Side-chain replacements in a minibinder against a bacterial mRNA interferase

The target is a bacterial mRNA interferase, a type of toxin that cuts cellular RNA.

Target sequence: MPKATRGEIWAVEFDPAVGAEIRKVRPAVVMNARNVGRLPLCIVVPLTDWKPIFADCIWFTEIAPTLENGLTKLSGADAFQVKSFSENRLKQRLGRLADAEVTSIAAAIALCVGHR

Starting sequence of the 70-residue minibinder: SKQAPKQRKGFEKNREKLQPILDVVRDNPEISAVELFAVMQEADAAQDFESDEEMVSFQQGLFYIQAEHS

The predicted pose of the binder on its target:
């Protein structure tokens, strides 16, 4: 069984990183499709503090904090920073996003990879 | 697209820094959408942005190139 499921938010260790890649332990949402992949890998989209300039960015999704998602402040899911790595980088489960928010982030990933 | 003016502005502001990506697309007109995104992420990772405004402007320019290539 996979360690984390699509839509869950985890504290994720992003180091070691290269160049301008996101660093340190940050919240991220798991985007793995349920029936895809047999390796202990995950696909995540990191969350960062929301800034008004991100409203103009089609690759960002605004995420409000809720009891269910475990976030404490307004956040942005940055699909441009989508990454695949070992599930061992997932340190602590924080909560779960609403399905509509997961769908929005998936659409942002599709935009990033040029899917129409 | 309603995003096209912002993307174009980002592209024009960052034209010199974006020229290598334009060269890749010119030299590889059959490049897939996934390959182009990987090139975009690599170009972004090579930058040393001083502000979120600079970062967003550059990334808008990357998406301008992607949209024009599509």
């Amino acid at each position: 069984m996979p360690k984390a499921t699509r839509g869950e938010i985890w504290a994720v260790e992003f180091d070691p990183a290269v160049g301008a890649e996101i660093r340190k332990v940050r919240p991220a949402v798991v985007m793995n499709a349920r029936n895809v992949g047999r390796l202990p890998l995950c696909i995540v989209v990191p969350l960062t503090d929301w800034k008004p300039i991100f409203a103009d960015c089609i690759w960002f999704t605004e995420i409000a904090p809720t009891l269910e998602n475990g976030l404490t402040k307004l956040s942005g899911a940055d699909a441009f920073q989508v990454k695949s790595f070992s599930e061992n980088r997932l340190k602590q489960r924080l909560g779960r996003l609403a399905d509509a928010e997961v769908t929005s982030i998936a659409a942002a990933i599709a935009l990033c990879v040029g899917h129409r | 697209s309603k995003q096209a003016p912002k993307q174009r502005k980002g592209f024009e502001k960052n034209r010199e820094k974006l020229q290598p990506i334009l060269d890749v697309v010119r030299d590889n007109p059959e490049i897939s959408a996934v390959e182009l995104f990987a090139v975009m992420q690599e170009a972004d990772a090579a930058q040393d942005f001083e502000s979120d405004e600079e970062m967003v402007s550059f990334q808008q320019g990357l998406f301008y190139i992607q949209a024009e290539h599509s």

The site on the target combines aromatic residues (Phe54, Trp59, Phe60 and Phe80) with aliphatic ones (Ile53, Ile58 and Val82) and the stretch from Leu111 to Gly114. It also includes the charged Lys51, Asp56 and Asp78. The binder meets this surface mainly with its second and third helices, while its first helix reaches target Asp56 and Ile58.

All structures here, and all verdicts on whether binding strengthens, weakens or holds, come from computation rather than measurement. Each variant is made from the best design so far and compared with it.

1. What happens with Q59M? Binder Gln59, in the third helix, lies against target Trp59 and forms a hydrogen bond with it. The replacement brings a large predicted loss and is dropped. No reliable bound structure emerges for the variant. Methionine is about as long as glutamine but lacks its amide, which suggests that this position needs a polar tip as well as reach.

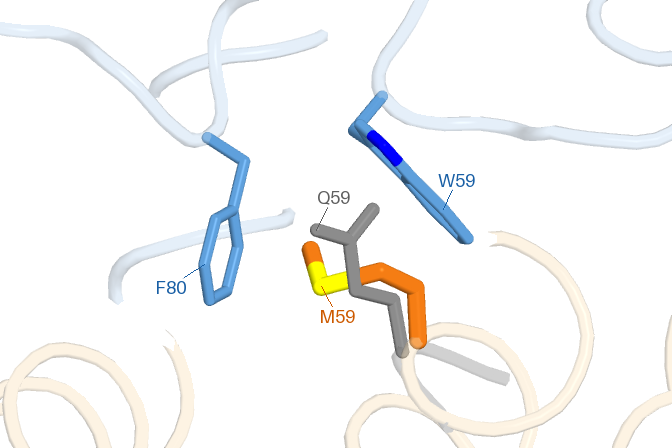
Q59M laid onto the earlier design's pose, with the old side chain in gray, the new one in orange, and target Trp59 and Phe80 in blue. Here and below, any dashes link polar atoms that lie close in one sampled model; only those that persist from model to model count as bonds in the text.

2. How does F37V fare? From the binder's second helix, Phe37 touches target Phe80, Val82, Cys112 and Val113. The predicted loss is large, so phenylalanine stays. The variant cannot be placed on the target with confidence. Valine is probably too short to span this hydrophobic patch, and its branching next to the backbone is also less suited to a helix.

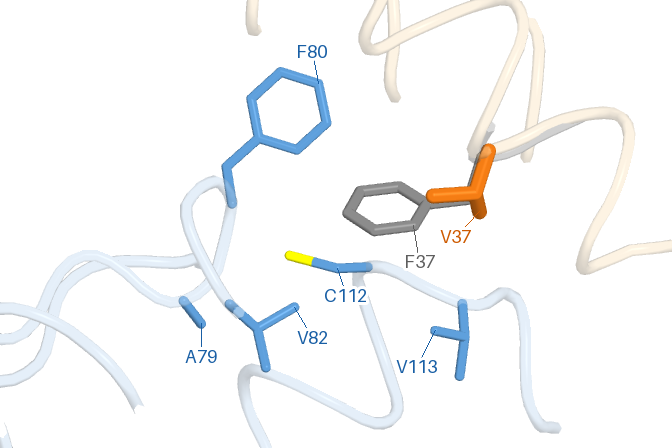
F37V beside target Ala79, Phe80, Val82, Cys112 and Val113.

3. What does L62K do? Leu62, in the binder's third helix, rests against target Phe80. A large predicted loss follows, and the starting design stands. How the variant would sit is uncertain, but lysine plausibly pushes a charge into the nonpolar packing around that ring, where shedding its water would be costly.

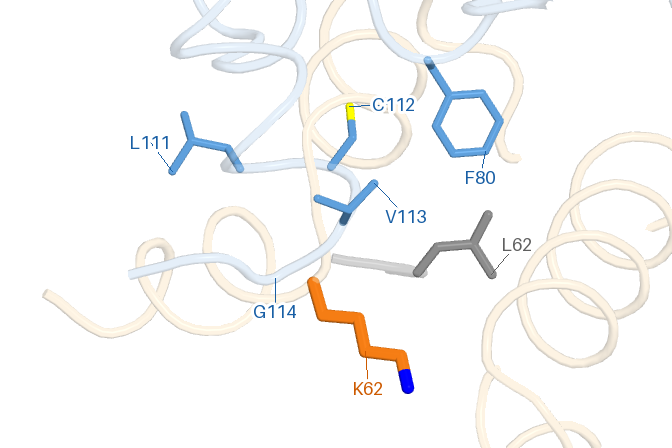
L62K laid onto the earlier pose, with target Phe80 and Leu111 through Gly114.

4. What comes of F63L? Binder Phe63, also in the third helix, contacts target Trp59, Phe80 and Cys112. Predicted binding is about unchanged, and the replacement is not kept. Leucine touches target Ile58 and Trp59, while binder Asp44 gains a hydrogen bond to target Gln81 and binder Gln66 comes against target Gly114. These additions may offset the contacts given up with the ring.

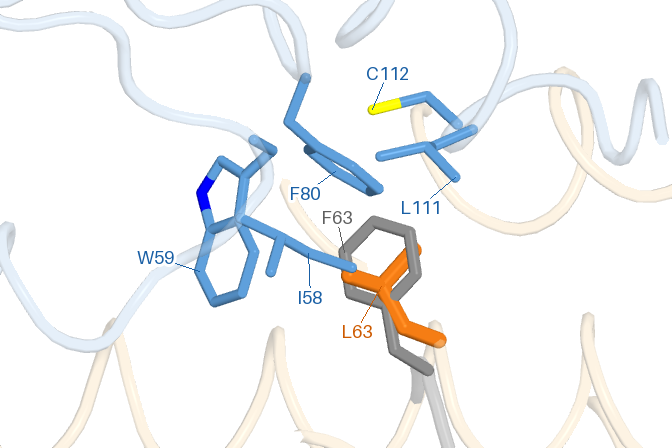
F63L among target Ile58, Trp59, Phe80, Leu111 and Cys112.

5. How does the design respond to A33S? Ala33, in the binder's second helix, sits against target Gly114. The result is a predicted gain, and this variant becomes the best design so far. Serine touches the same glycine, so the contacts alone do not explain the difference. One possibility is that a small hydroxyl-bearing side chain suits the polar target backbone nearby.

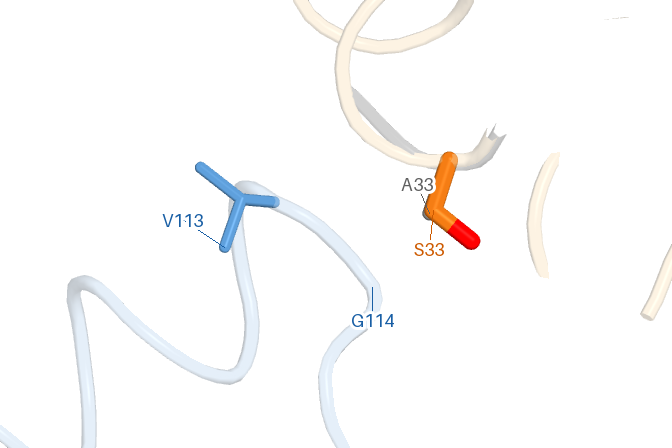
A33S next to target Val113 and Gly114.

6. What is the effect of Q41D? Binder Gln41, in the second helix, leans on target Phe80 and hydrogen-bonds to its backbone. This variant shows a large predicted loss and is set aside. Its placement on the target is unresolved. Aspartate is shorter and cannot donate a hydrogen bond in its usual charged form, so it probably cannot reproduce the way glutamine pairs with the backbone.

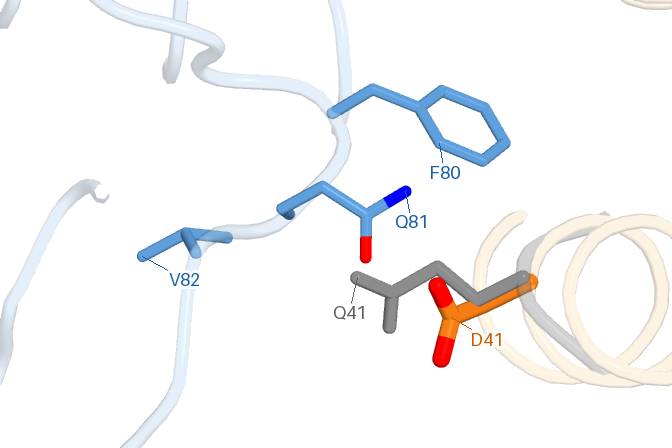
Q41D laid onto the earlier pose, near target Phe80, Gln81 and Val82.

7. What follows from S33I? Binder Ser33 lies against target Gly114. The outcome is a large predicted loss, and serine is retained. Isoleucine still touches that glycine, so no missing contact accounts for the result. Since alanine and serine both do better, the likely cause is a bulky, branched side chain where the binder helix passes close to the target backbone.

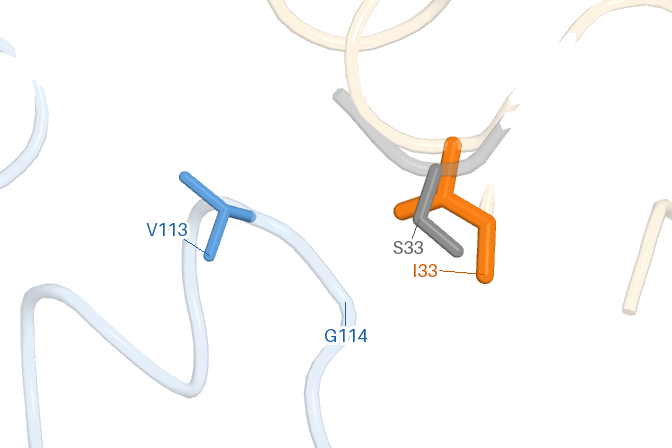
S33I with target Val113 and Gly114.

8. Where does Q60N lead? In the binder's third helix, Gln60 touches target Trp59 and forms a hydrogen bond to the backbone of target Asp56. The replacement leads to a large predicted loss and is discarded. There is no trustworthy model of this complex. Asparagine keeps the amide but is one carbon shorter, which points to side-chain length, and perhaps its weaker preference for helices, as the reason.

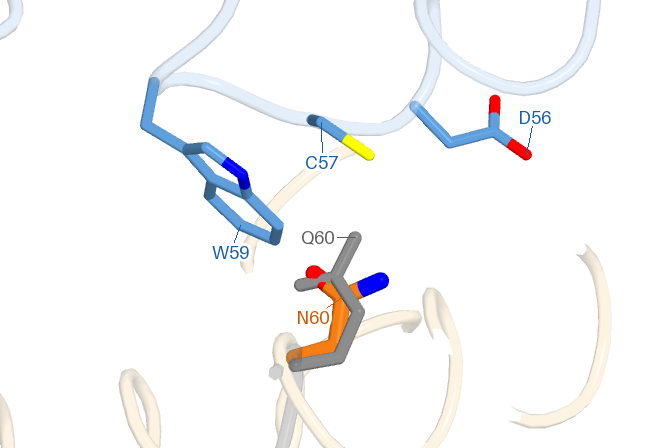
Q60N beside target Asp56, Cys57 and Trp59.

9. How does V34L compare? Val34, in the binder's second helix, only grazes target Val113. Neither a clear gain nor a clear loss is predicted, and valine stays. Leucine makes fuller contact with Val113, but that extra packing seems to count for little, perhaps because it lies at the rim of the interface.

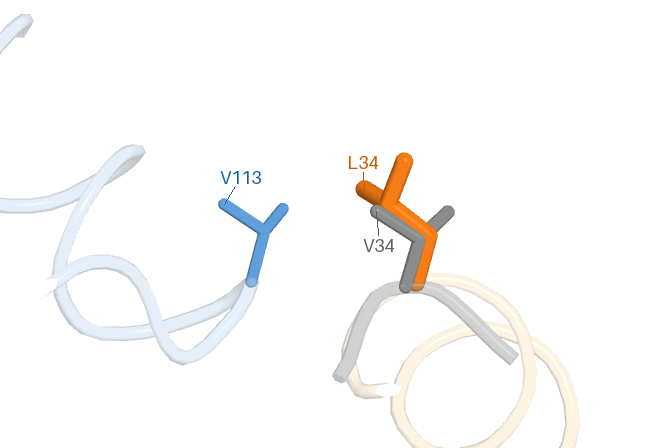
V34L next to target Val113.

10. What does F37V do with Ser33 in the binder? The phenylalanine being replaced is the one that, in the starting design, bridges target Phe80, Val82, Cys112 and Val113. Once more the predicted loss is large, and Phe37 remains. Again no dependable bound arrangement is found. The serine one helical turn away apparently cannot make up for the missing ring.

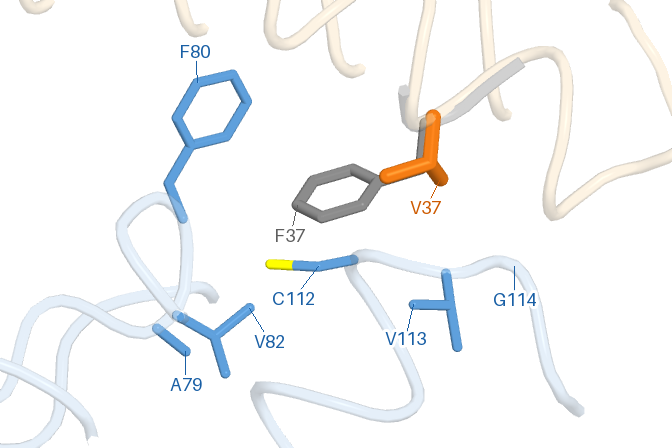
F37V laid onto the earlier pose, with target Ala79, Phe80, Val82 and Cys112 through Gly114.

11. What happens with K6L? Lys6, in the binder's first helix, lies along target Asp56 and forms a salt bridge with it. A predicted gain makes this the best design so far, now carrying K6L + A33S. Leucine keeps the contact with Asp56 without the charge pairing, and no new contact explains the gain. Exposed salt bridges often contribute little, and leucine may pack more steadily or help the helix hold its shape.

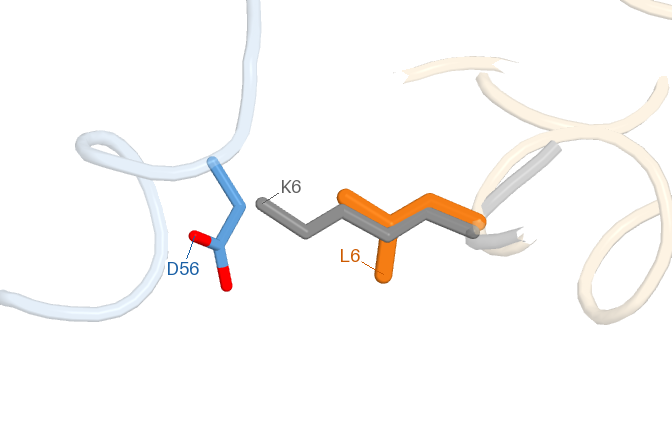
K6L beside target Asp56.

12. How does Q41K turn out? In the best design so far, binder Gln41 rests on target Phe80 and hydrogen-bonds to the target backbone at both Phe80 and Val82. The variant suffers a large predicted loss and is not carried forward. Lysine preserves the packing and the bond to Val82 but loses the bond to Phe80, while binder Gln66 gains one to the backbone of target Leu111. Together with Q41D, this suggests a need for a neutral amide that can both donate and accept hydrogen bonds.

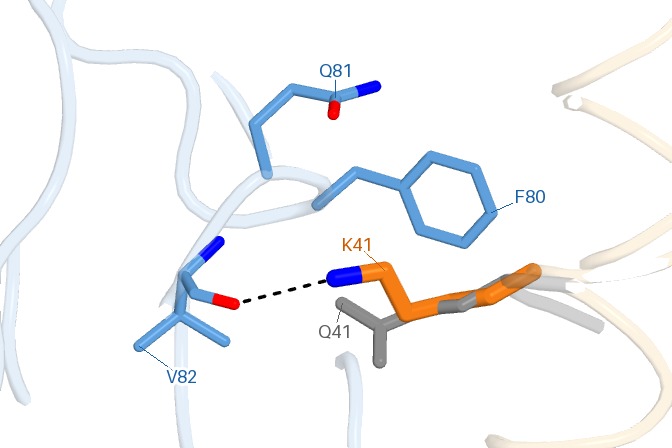
Q41K with target Phe80, Gln81 and Val82.

13. What about L6Y? Binder Leu6 has target Asp56 as its only partner. Tyrosine gives a predicted loss, so leucine is kept. The new side chain touches Asp56 and adds a hydrogen bond to it. Both lysine and tyrosine thus make polar contacts with this aspartate yet trail leucine, possibly because such bonds barely repay the cost of displacing water.

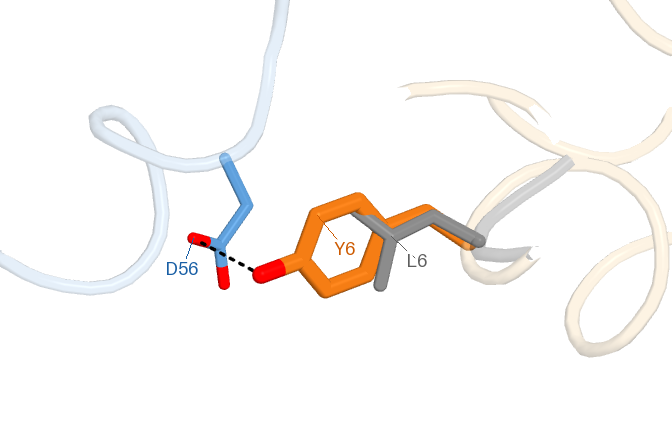
L6Y next to target Asp56.

14. What does G10R bring? Gly10, in the binder's first helix, has no consistent contact with the target. The replacement produces a large predicted loss and is dropped. With no reliable picture of the complex, the contacts offer no explanation. A long, charged side chain where there was none might disturb the binder's own helix packing or its approach to the target.

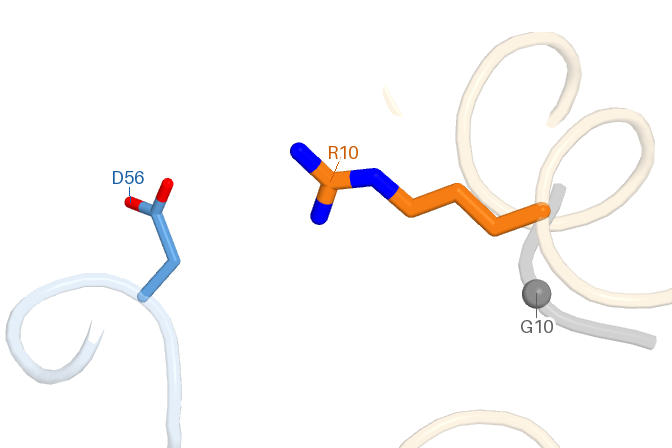
G10R laid onto the earlier pose, with target Asp56.

15. How does Q60G fare? Binder Gln60 still contacts target Trp59 and hydrogen-bonds to the backbone of target Asp56. A large loss is predicted, and glutamine stays. The model leaves the variant's position in doubt. Glycine removes the whole side chain and tends to loosen a helix, so, as with asparagine, lost reach and a less stable helix are both plausible causes.

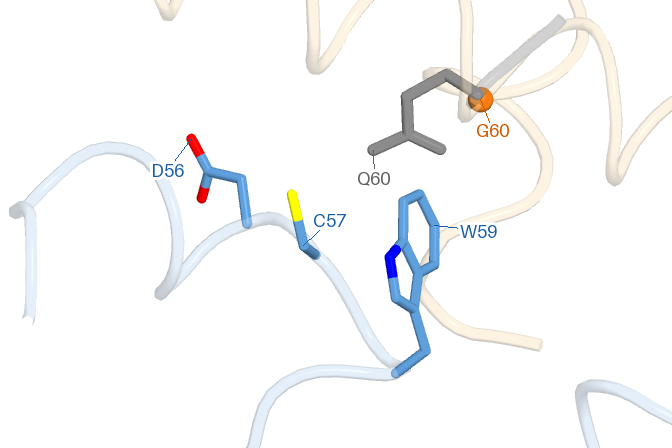
Q60G near target Asp56, Cys57 and Trp59.

16. What is the effect of Q59R? At this stage binder Gln59 touches target Trp59 and Phe80, with a hydrogen bond to the tryptophan. The variant earns a predicted gain, making K6L + A33S + Q59R the best design so far. Arginine lies against both rings and trades the hydrogen bond for a salt bridge to target Asp78. Elsewhere, binder Gln3 gains a hydrogen bond to the backbone of target Asp56, and binder Asp52 and Met55 come against target Phe54 and Phe60, respectively. Hydrogen bonds disappear between binder Asp44 and target Gln81, and between binder Gln60 and the backbone of target Asp56. The likeliest reason for the gain is that arginine covers the aromatic surface while delivering a positive charge to the aspartate, though the surrounding shifts may contribute.

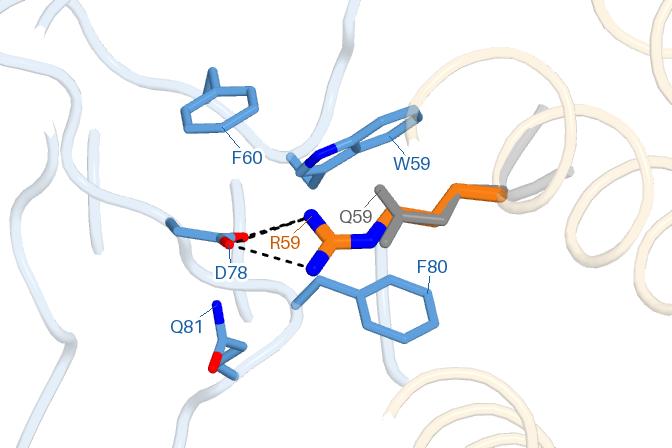
Q59R among target Trp59, Phe60, Asp78, Phe80 and Gln81.

17. What comes of E68A? Glu68, near the end of the binder's third helix, makes no lasting contact with the target. Predicted binding holds roughly level, and the replacement is not adopted. Alanine has no regular partner on the target either, which fits a position lying outside the interface.

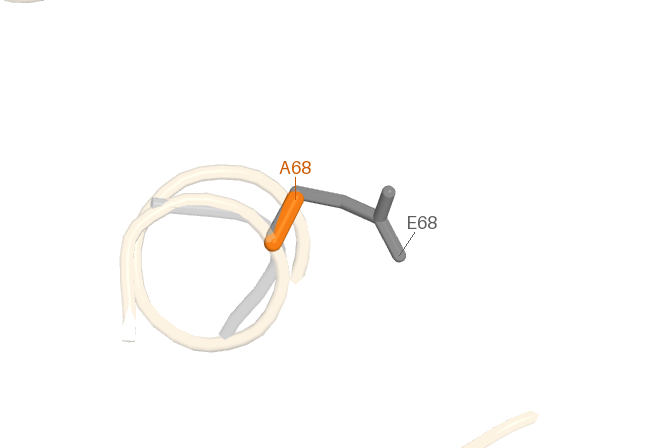
E68A, with no target residue close enough to be drawn.

18. How does the design respond to V34W? Binder Val34 just brushes target Val113. The prediction is essentially unchanged, so valine remains. Despite its size, tryptophan also makes only glancing contact with Val113. With valine, leucine and tryptophan all faring alike, the position probably has open space beside it.

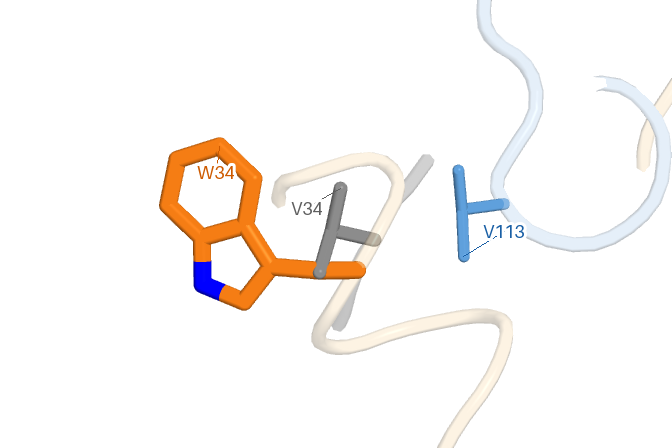
V34W beside target Val113.

19. What does R59F do? Binder Arg59 lies against target Trp59 and Phe80 and pairs with target Asp78. The predicted loss is large, and arginine is retained. No convincing bound structure is obtained. Phenylalanine, like methionine, offers neither glutamine's hydrogen bond nor arginine's salt bridge, supporting the inference that this position needs a polar end despite its aromatic neighbors.

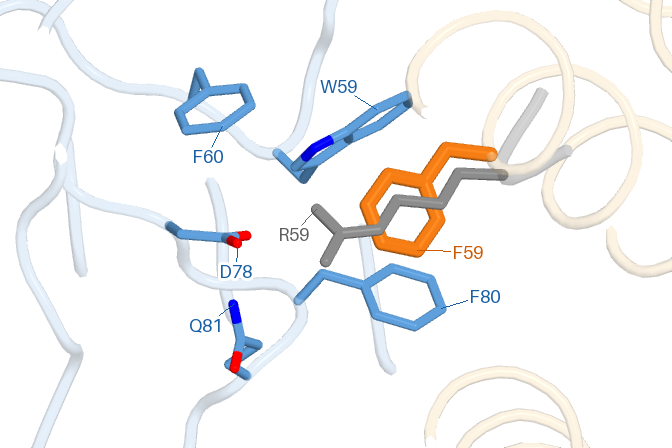
R59F laid onto the earlier pose, with target Trp59, Phe60, Asp78, Phe80 and Gln81.

The best design overall is K6L + A33S + Q59R. It shows a large predicted gain over the start, and its interface is modelled with confidence.

Final sequence: SKQAPLQRKGFEKNREKLQPILDVVRDNPEISSVELFAVMQEADAAQDFESDEEMVSFRQGLFYIQAEHS

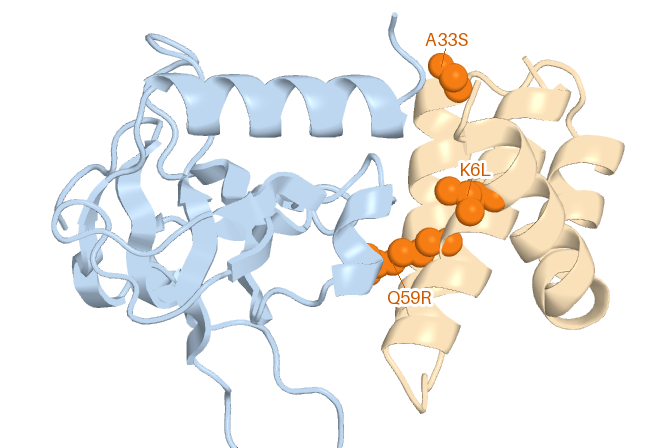
The whole final complex, with the target in pale blue, the binder in pale orange and the side chains that differ from the start as orange spheres.

What does this target want from a binder? The predictions favor close packing around target Trp59 and Phe80, supported by well-placed polar groups. On the binder's second helix, that means a large hydrophobic ring at position 37, reaching from target Phe80 to Cys112 and Val113, and glutamine at 41 to pair with the target backbone at Phe80 and Val82. Binder position 33 does best small, with serine preferred; in the final model it hydrogen-bonds to the backbone of target Val113.

On the binder's third helix, the predictions favor a long, polar-tipped residue at 59, especially an arginine that reaches target Asp78. They also favor the full length of glutamine at 60 against target Trp59, and nonpolar leucine at 62 against target Phe80. Binder position 63 accepts phenylalanine or leucine. On the first helix, leucine at 6 is preferred to lysine or tyrosine, even though it faces an aspartate.

The binder changes to avoid, by these predictions, are shortening residue 37 or 60, putting a charge at 41 or lysine at 62, making 59 wholly nonpolar, and introducing a bulky residue at 33 or arginine at 10. The replacements tried at 34 and 68 make little difference to predicted binding.